# Side-chain replacements in a minibinder against an Stn1 domain-containing protein

The target was an Stn1 domain-containing protein from Gongylonema pulchrum.

Target sequence: MPLIAVVGCKKDNEFYNEGQIWTTEHIRYQCTVEGIIRVLGCVDENGLFVELGRDIMMHGIVHRCYRIDKTTVYHRYECNRRTLAECILNAPTLRPPTTPS

Starting binder sequence: EKFEFKSKKFKIIIKGKTIRAIFGKLILIVMDAKDDPKKSLKKVLQLVVEEAKQYEKDLSEEEFEELKKEIIEEFDKQ

Here is the predicted structure of the unmutated complex.
């Protein structure tokens, strides 16, 4: 591979080929064109994937994957409430309250 | 670069630009920030302490604030 023609991404002193997907510290990334890295979502220790911008609840565990000001946050906690909505309503978060229109 | 702080129920690990904060058994917050690491650490600490106050009865508000200060001061020693 020619030195100038290296297409890919660099993150944390690692190189990733264009199109490559990897997970580091619970966050899943993809190397896109022009060295641009995008975040696909969050991953737990068992490989459970939560798409960026989504919340899920499994086995009494809430998994939240969201972005604030280009920062990605994976937030996970135990909740014994009946619904995901109740669990999220009562939890602190860095996510802005809402942007609906 | 790596920073670790451990106390009774808190663990903070910073590797590169990624901050992992753990309280007790099940509260985990991971932040992948492009901001200044200290600013990001303060955001994570705010979030994890707000959640921990709902469950932790052995620590007062003042003790949580002192713990946050201690973590920031230890980070600044690097």
């Amino acid at each position: 591979m020619p030195l100038i023609a290296v297409v890919g991404c660099k993150k944390d002193n690692e190189f990733y080929n264009e199109g490559q997907i990897w997970t580091t510290e619970h966050i899943r990334y993809q190397c896109t064109v022009e060295g641009i890295i995008r975040v696909l979502g969050c991953v737990d220790e068992n490989g459970l994937f939560v798409e960026l911008g989504r919340d899920i609840m499994m086995h009494g565990i809430v998994h939240r994957c969201y972005r604030i000001d280009k920062t990605t946050v994976y937030h996970r906690y135990e909740c014994n409430r009946r619904t995901l909505a109740e669990c999220i309503l009562n939890a602190p978060t860095l996510r802005p309250p809402t942007t609906p229109s | 670069e790596k920073f670790e702080f451990k106390s009774k129920k808190f663990k903070i690990i910073i590797k590169g630009k990624t901050i992992r904060a753990i309280f007790g058994k099940l509260i985990l917050i991971v932040m992948d920030a492009k901001d200044d690491p200290k600013k990001s650490l303060k955001k994570v600490l705010q979030l994890v302490v707000e959640e921990a106050k709902q469950y932790e009865k052995d620590l007062s508000e003042e003790e949580f604030e002192e713990l946050k200060k201690e973590i920031i001061e230890e980070f600044d020693k690097q």

All structures and outcomes below were computed, and none was measured experimentally.

1. The replacement E50D in the binder's first helix caused a large predicted loss against the starting design, which remained the reference (the best design so far). E50 had rested against target P92, whereas the variant could not be placed reliably on the target. Aspartate keeps the charge and is only one methylene shorter, and the contacts did not explain so large an effect.

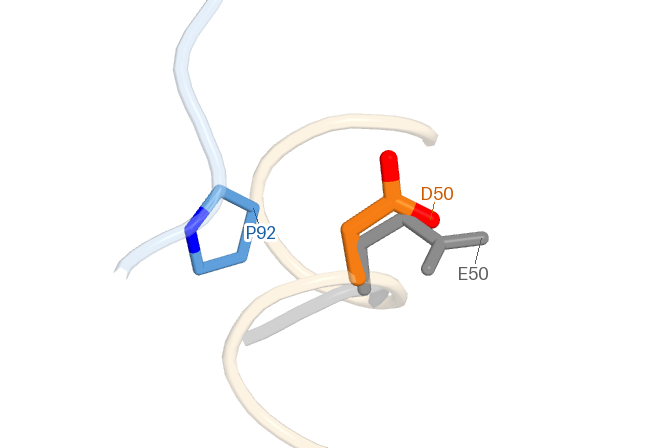
E50D beside target P92, laid onto the earlier design's pose, with the old side chain gray, the new one orange and the target blue. In every panel, a dashed line is a polar contact in that particular model; the text counts only contacts that most of the models share.

2. With K53L, in the same helix, computed binding went down sharply. K53 had made no consistent contact with the target, yet the variant lacked a dependable pose. Exchanging a charge for a hydrophobic group may have affected the binder itself, but the interface offered no explanation.

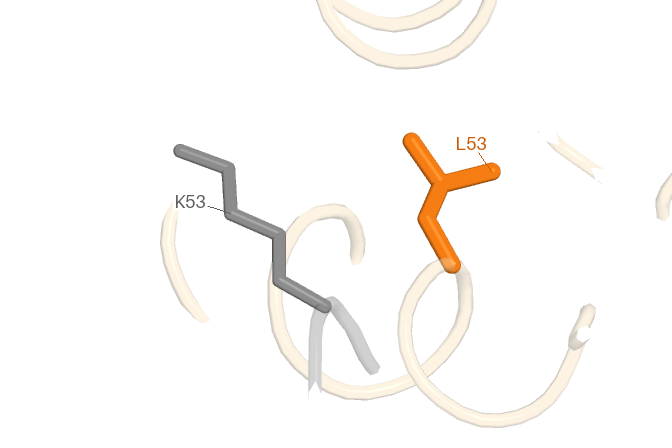
K53L laid onto the earlier design's pose, with no target residue close enough to be drawn.

3. L26Q, in the binder's fourth strand, strengthened the modelled interaction and became the reference. L26 had lain against target E78, while Q26 formed a backbone-to-backbone hydrogen bond with it. A polar side chain may suit this charged neighbor better than leucine, allowing the pairing of binder and target strands to extend.

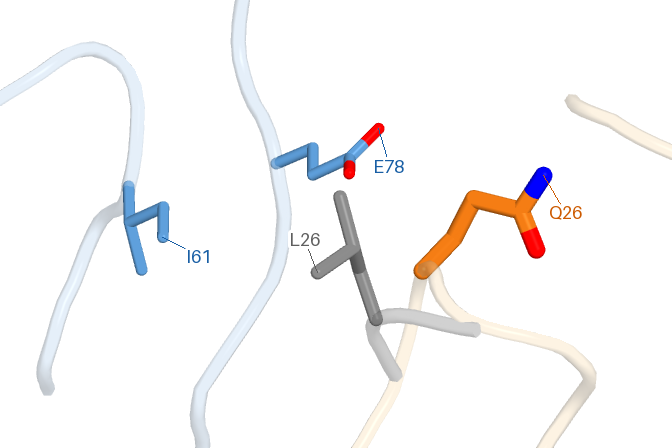
L26Q with target I61 and E78.

4. D32R, further along that strand, produced a large predicted loss. D32 had formed a salt bridge with target K11, contacted I27 and Y29, and made hydrogen bonds to Y29 and, backbone to backbone, to T72. The variant had no reliable placement. A long, positive side chain probably fitted poorly in a site that had held a short acid beside a lysine.

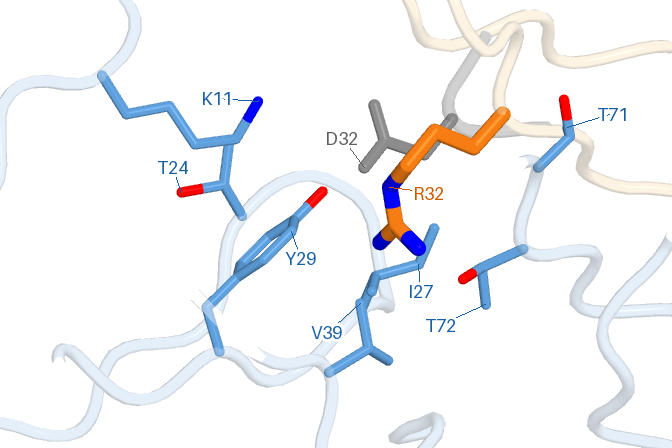
D32R laid onto the earlier design's pose, with target K11, I27, Y29 and T72 among the residues drawn.

5. The modelled interface deteriorated greatly with L47I in the first helix. Binder L47 had nestled against target H75, P92, T93 and L94, of which isoleucine retained only L94. Since the side chains are equally large and similarly hydrophobic, shape was the likely cause: isoleucine branches closer to the backbone.

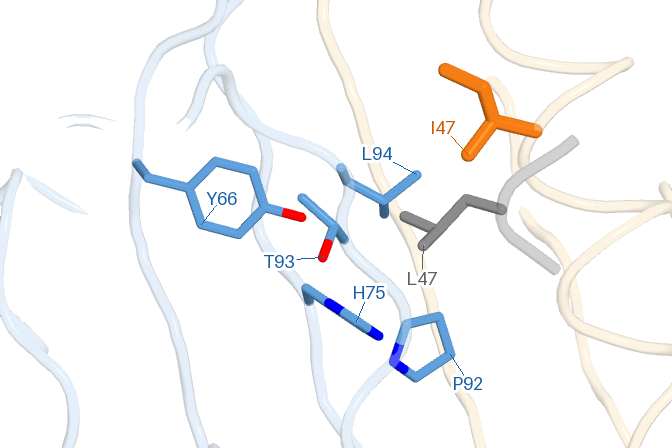
L47I with target Y66, H75, P92, T93 and L94.

6. Q54L left computed binding essentially unchanged, and the reference was kept. This helix position gave up a hydrogen bond to the backbone of target N90 and instead made a nonpolar contact with P92. The two interactions may have been of similar value.

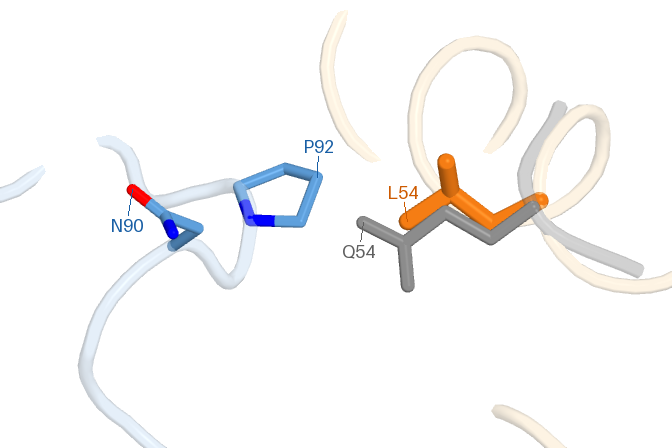
Q54L with target N90 and P92.

7. E51I, also in the helix, weakened the modelled interaction. E51 had hydrogen-bonded to target H75 and leaned on Y77 and P92; isoleucine made only packing contacts, with H75 and L94. Elsewhere, binder Q54 gained contact with P92 and binder Y55 with Y77, while binder I29 lost H75. The added packing apparently did not make up for the lost contacts.

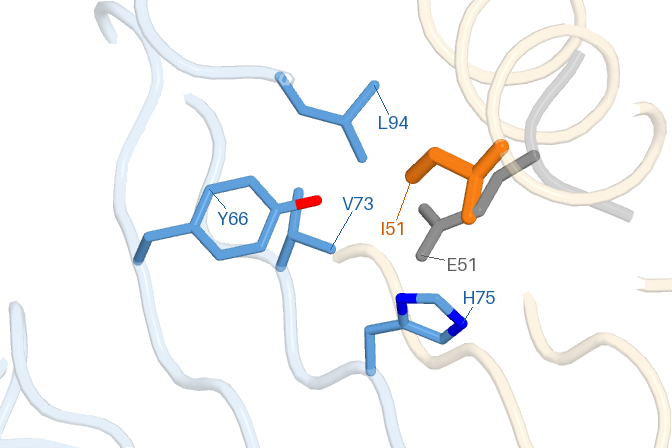
E51I with target Y66, V73, H75 and L94, the old binder laid onto the new pose.

8. Computed binding also went down with E51D. Aspartate preserved the hydrogen bond to target H75 and the contact with P92, but no longer reached Y77. Together with the isoleucine variant, this suggested that charge and hydrogen bonding were insufficient here, and that reaching the Y77 ring mattered.

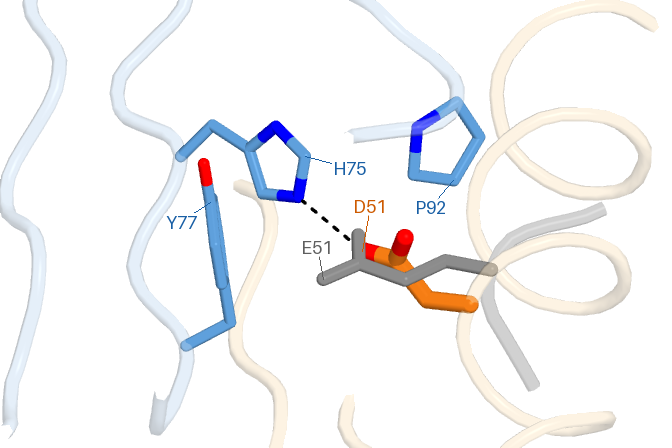
E51D with target H75, Y77 and P92.

9. E50K gave a predicted loss. Lysine lay against target P92 as glutamate had, but the neighboring binder residue E51 lost its hydrogen bond to target H75. The charge reversal may therefore have acted indirectly, by disturbing that neighbor.

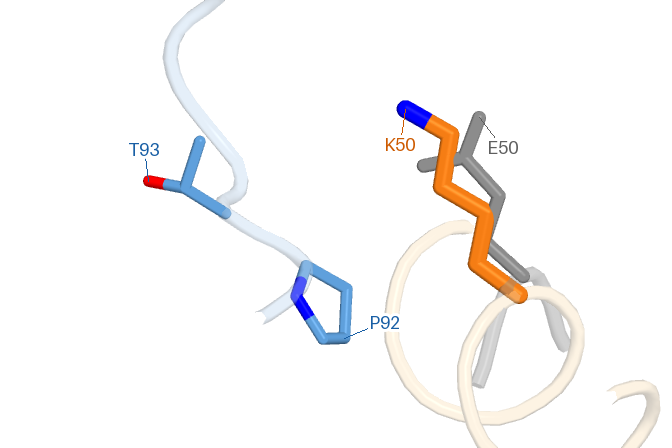
E50K with target P92 and T93.

10. With Y55N in the first helix, the modelled interaction became much weaker. Y55 had hydrogen-bonded to the backbone of target E78, whereas asparagine made no lasting contact. The pose shifted, and binder E51 lost its bond to target H75. Although asparagine can form hydrogen bonds, it was probably too short to span this gap.

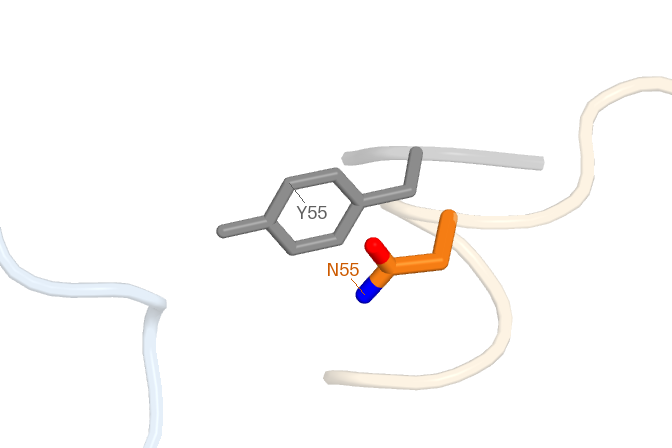
Y55N, the old binder laid onto the new pose, with no target residue close enough to be drawn.

11. K34Q, in the loop after the fourth strand, sent computed binding steeply down. K34 had lain along target K70 and close to the like charge of R67; glutamine only grazed K70. Removing the charge might have been expected to relieve repulsion, so the packing of the long lysine side chain may have mattered more.

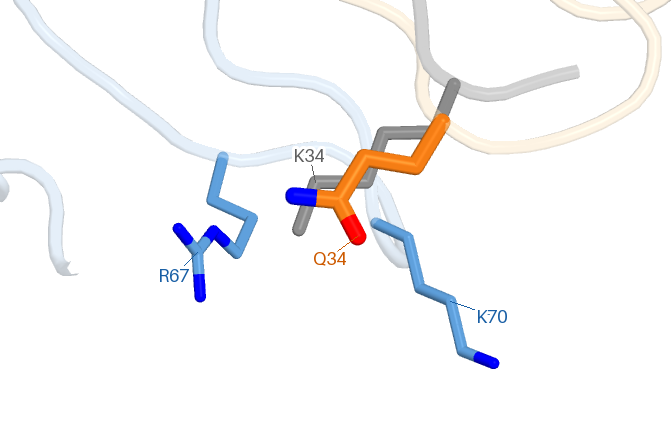
K34Q with target R67 and K70.

12. A large predicted loss followed M31Q in the fourth strand. Methionine had contacted target T71 and V73, and glutamine kept only T71. Binder D32 also lost its hydrogen bond to target Y29, although binder K43 gained a salt bridge with target D69. A polar amide in place of a hydrophobic side chain may have unsettled this end of the strand.

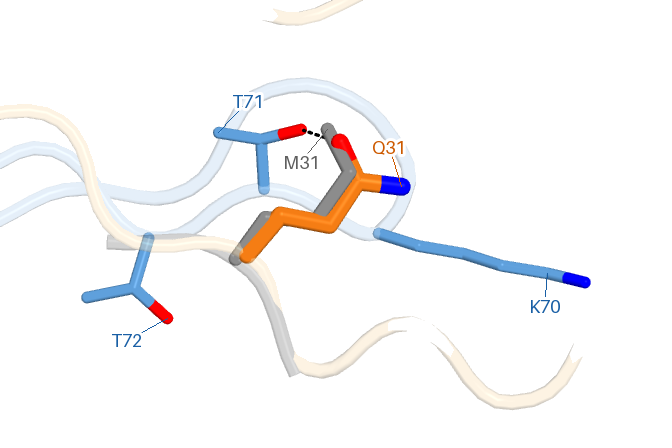
M31Q with target K70, T71 and T72, the old binder laid onto the new pose.

13. E51H greatly improved the modelled interface and became the reference, with Q26 retained. Histidine kept glutamate's hydrogen bond to target H75 and its contacts with Y77 and P92, and added packing against H75 and A91. Its flat, polar ring apparently combined hydrogen bonding with broad surface contact, which neither isoleucine nor aspartate had achieved.

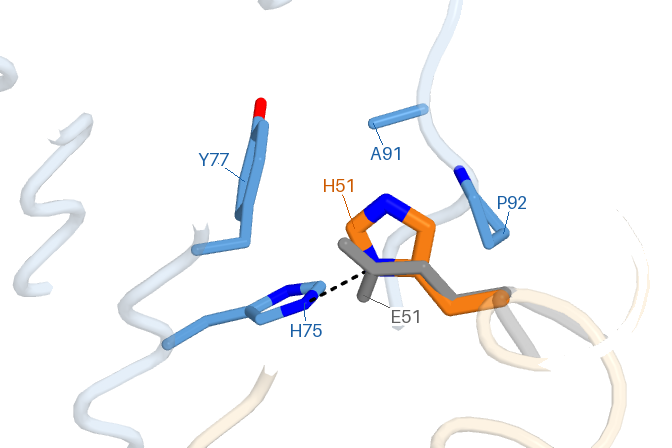
E51H with target H75, Y77, A91 and P92.

14. E50D, now in the reference carrying Q26 and H51, made no appreciable difference to computed binding and was not retained. Aspartate contacted target P92 just as glutamate had. The contrast with the first variant suggested that the effect depended on the rest of the binder, perhaps because a better-anchored interface could tolerate the shorter acid.

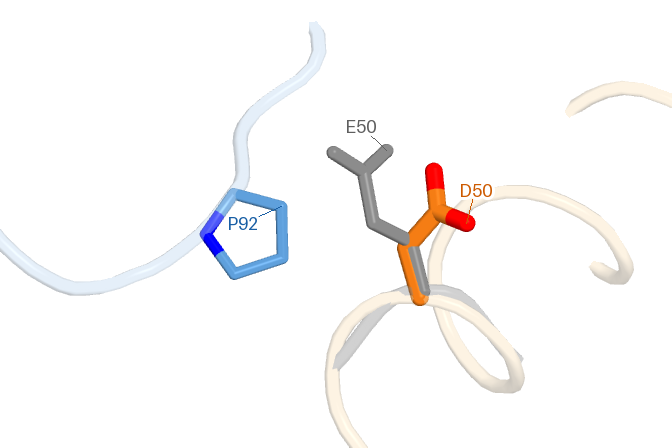
E50D with target P92.

15. Replacing binder I27 with serine (I27S, fourth strand) made the modelled interaction far weaker. Isoleucine had only brushed target H75, R76 and Y77, and serine brushed R76, Y77 and E78. The pose shifted, removing the backbone bond between binder Q26 and target E78, along with the contacts of binder L28 with H26 and binder L47 with H75. New packing appeared for binder Q26 (with I61 and E78) and H51 (with L94). Given its marginal target contacts, isoleucine may mainly have held the binder's own strand in position.

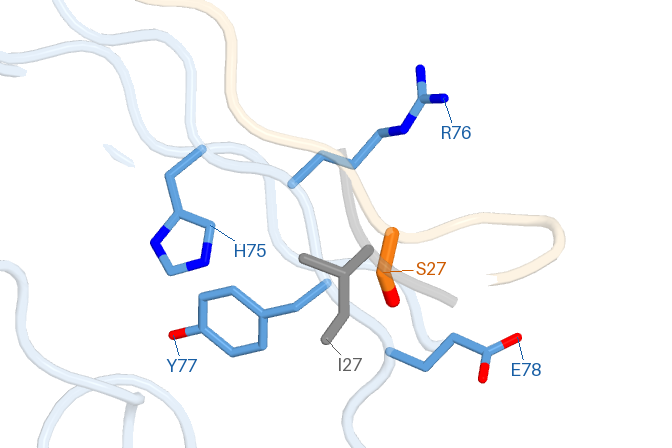
Binder I27S with target H75, R76, Y77 and E78.

16. The modelled interface deteriorated severely with I29F in the same strand. Binder I29 had sat against target H75, while phenylalanine merely skimmed V73 and Y74. The pose moved, binder Q26 lost its backbone bond to target E78, and binder L28 lost H26 and Y74. The aromatic ring probably did not fit the space that isoleucine had occupied.

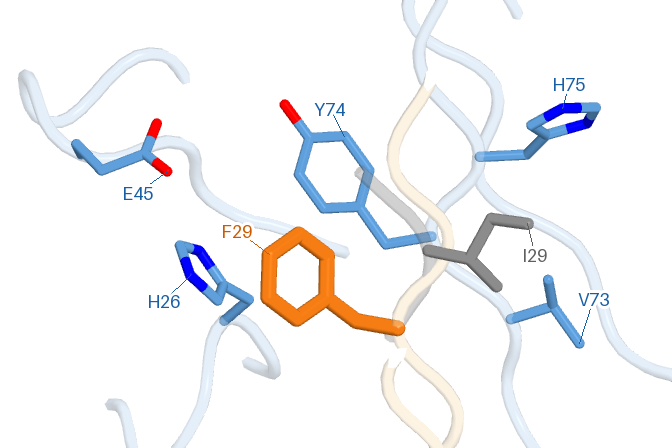
I29F with target H26, E45, V73, Y74 and H75.

17. I29L likewise caused a large predicted loss. Leucine still touched target H75, but binder V30 lost contact with target I27 and Y74, and binder H51 lost its packing against H75. Bulk alone therefore could not explain the results at this position. Both replacements removed isoleucine's branch next to the backbone, which generally favors strands and may have kept the neighbors aligned.

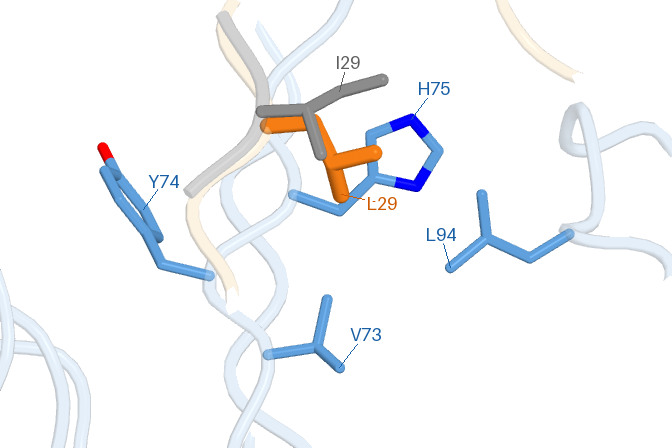
I29L with target V73, Y74, H75 and L94.

The best design overall was variant 13, which carried L26Q and E51H and showed a large predicted gain over the starting design.

Final binder sequence: EKFEFKSKKFKIIIKGKTIRAIFGKQILIVMDAKDDPKKSLKKVLQLVVEHAKQYEKDLSEEEFEELKKEIIEEFDKQ

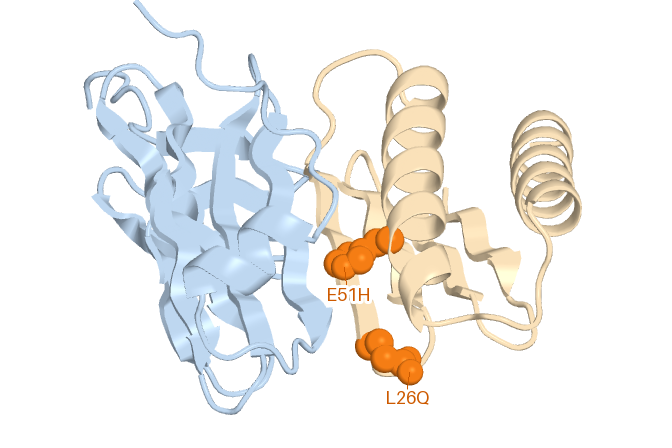
The final complex, with the target pale blue, the binder pale orange and the side chains that differ from the start as orange spheres.

The predictions favored a binder that paired a strand with the target and laid a helix alongside. In the final design, binder Q26, L28, V30 and D32 made backbone hydrogen bonds to target E78, R76, Y74 and T72, respectively, while binder K15 and R20 formed salt bridges with target E25. Along the strand, the preferred side chains were polar glutamine at 26, branched hydrophobic isoleucine at 27 and 29, methionine at 31 and a short acid at 32, followed by lysine at loop position 34. D32 retained its bond to target Y29, though not the K11 salt bridge.

In the helix, the predictions favored leucine at 47 against target H75 and the P92–L94 loop, a hydrogen-bonding ring at 51 among H75, Y77, A91 and P92, and a long tyrosine at 55 reaching the E78 backbone. Position 54 accepted glutamine or leucine, and position 50 tolerated aspartate only in the later reference.

The predictions disfavored positive charge at 32 or 50, the tested polar replacements at 27 and 31, shorter side chains at 34 and 55, isoleucine or aspartate at 51, phenylalanine at 29 and, for unclear reasons, leucine at 53. Even exchanging leucine and isoleucine at 29 or 47 was costly in the models, suggesting that this target selects for shape as well as hydrophobicity.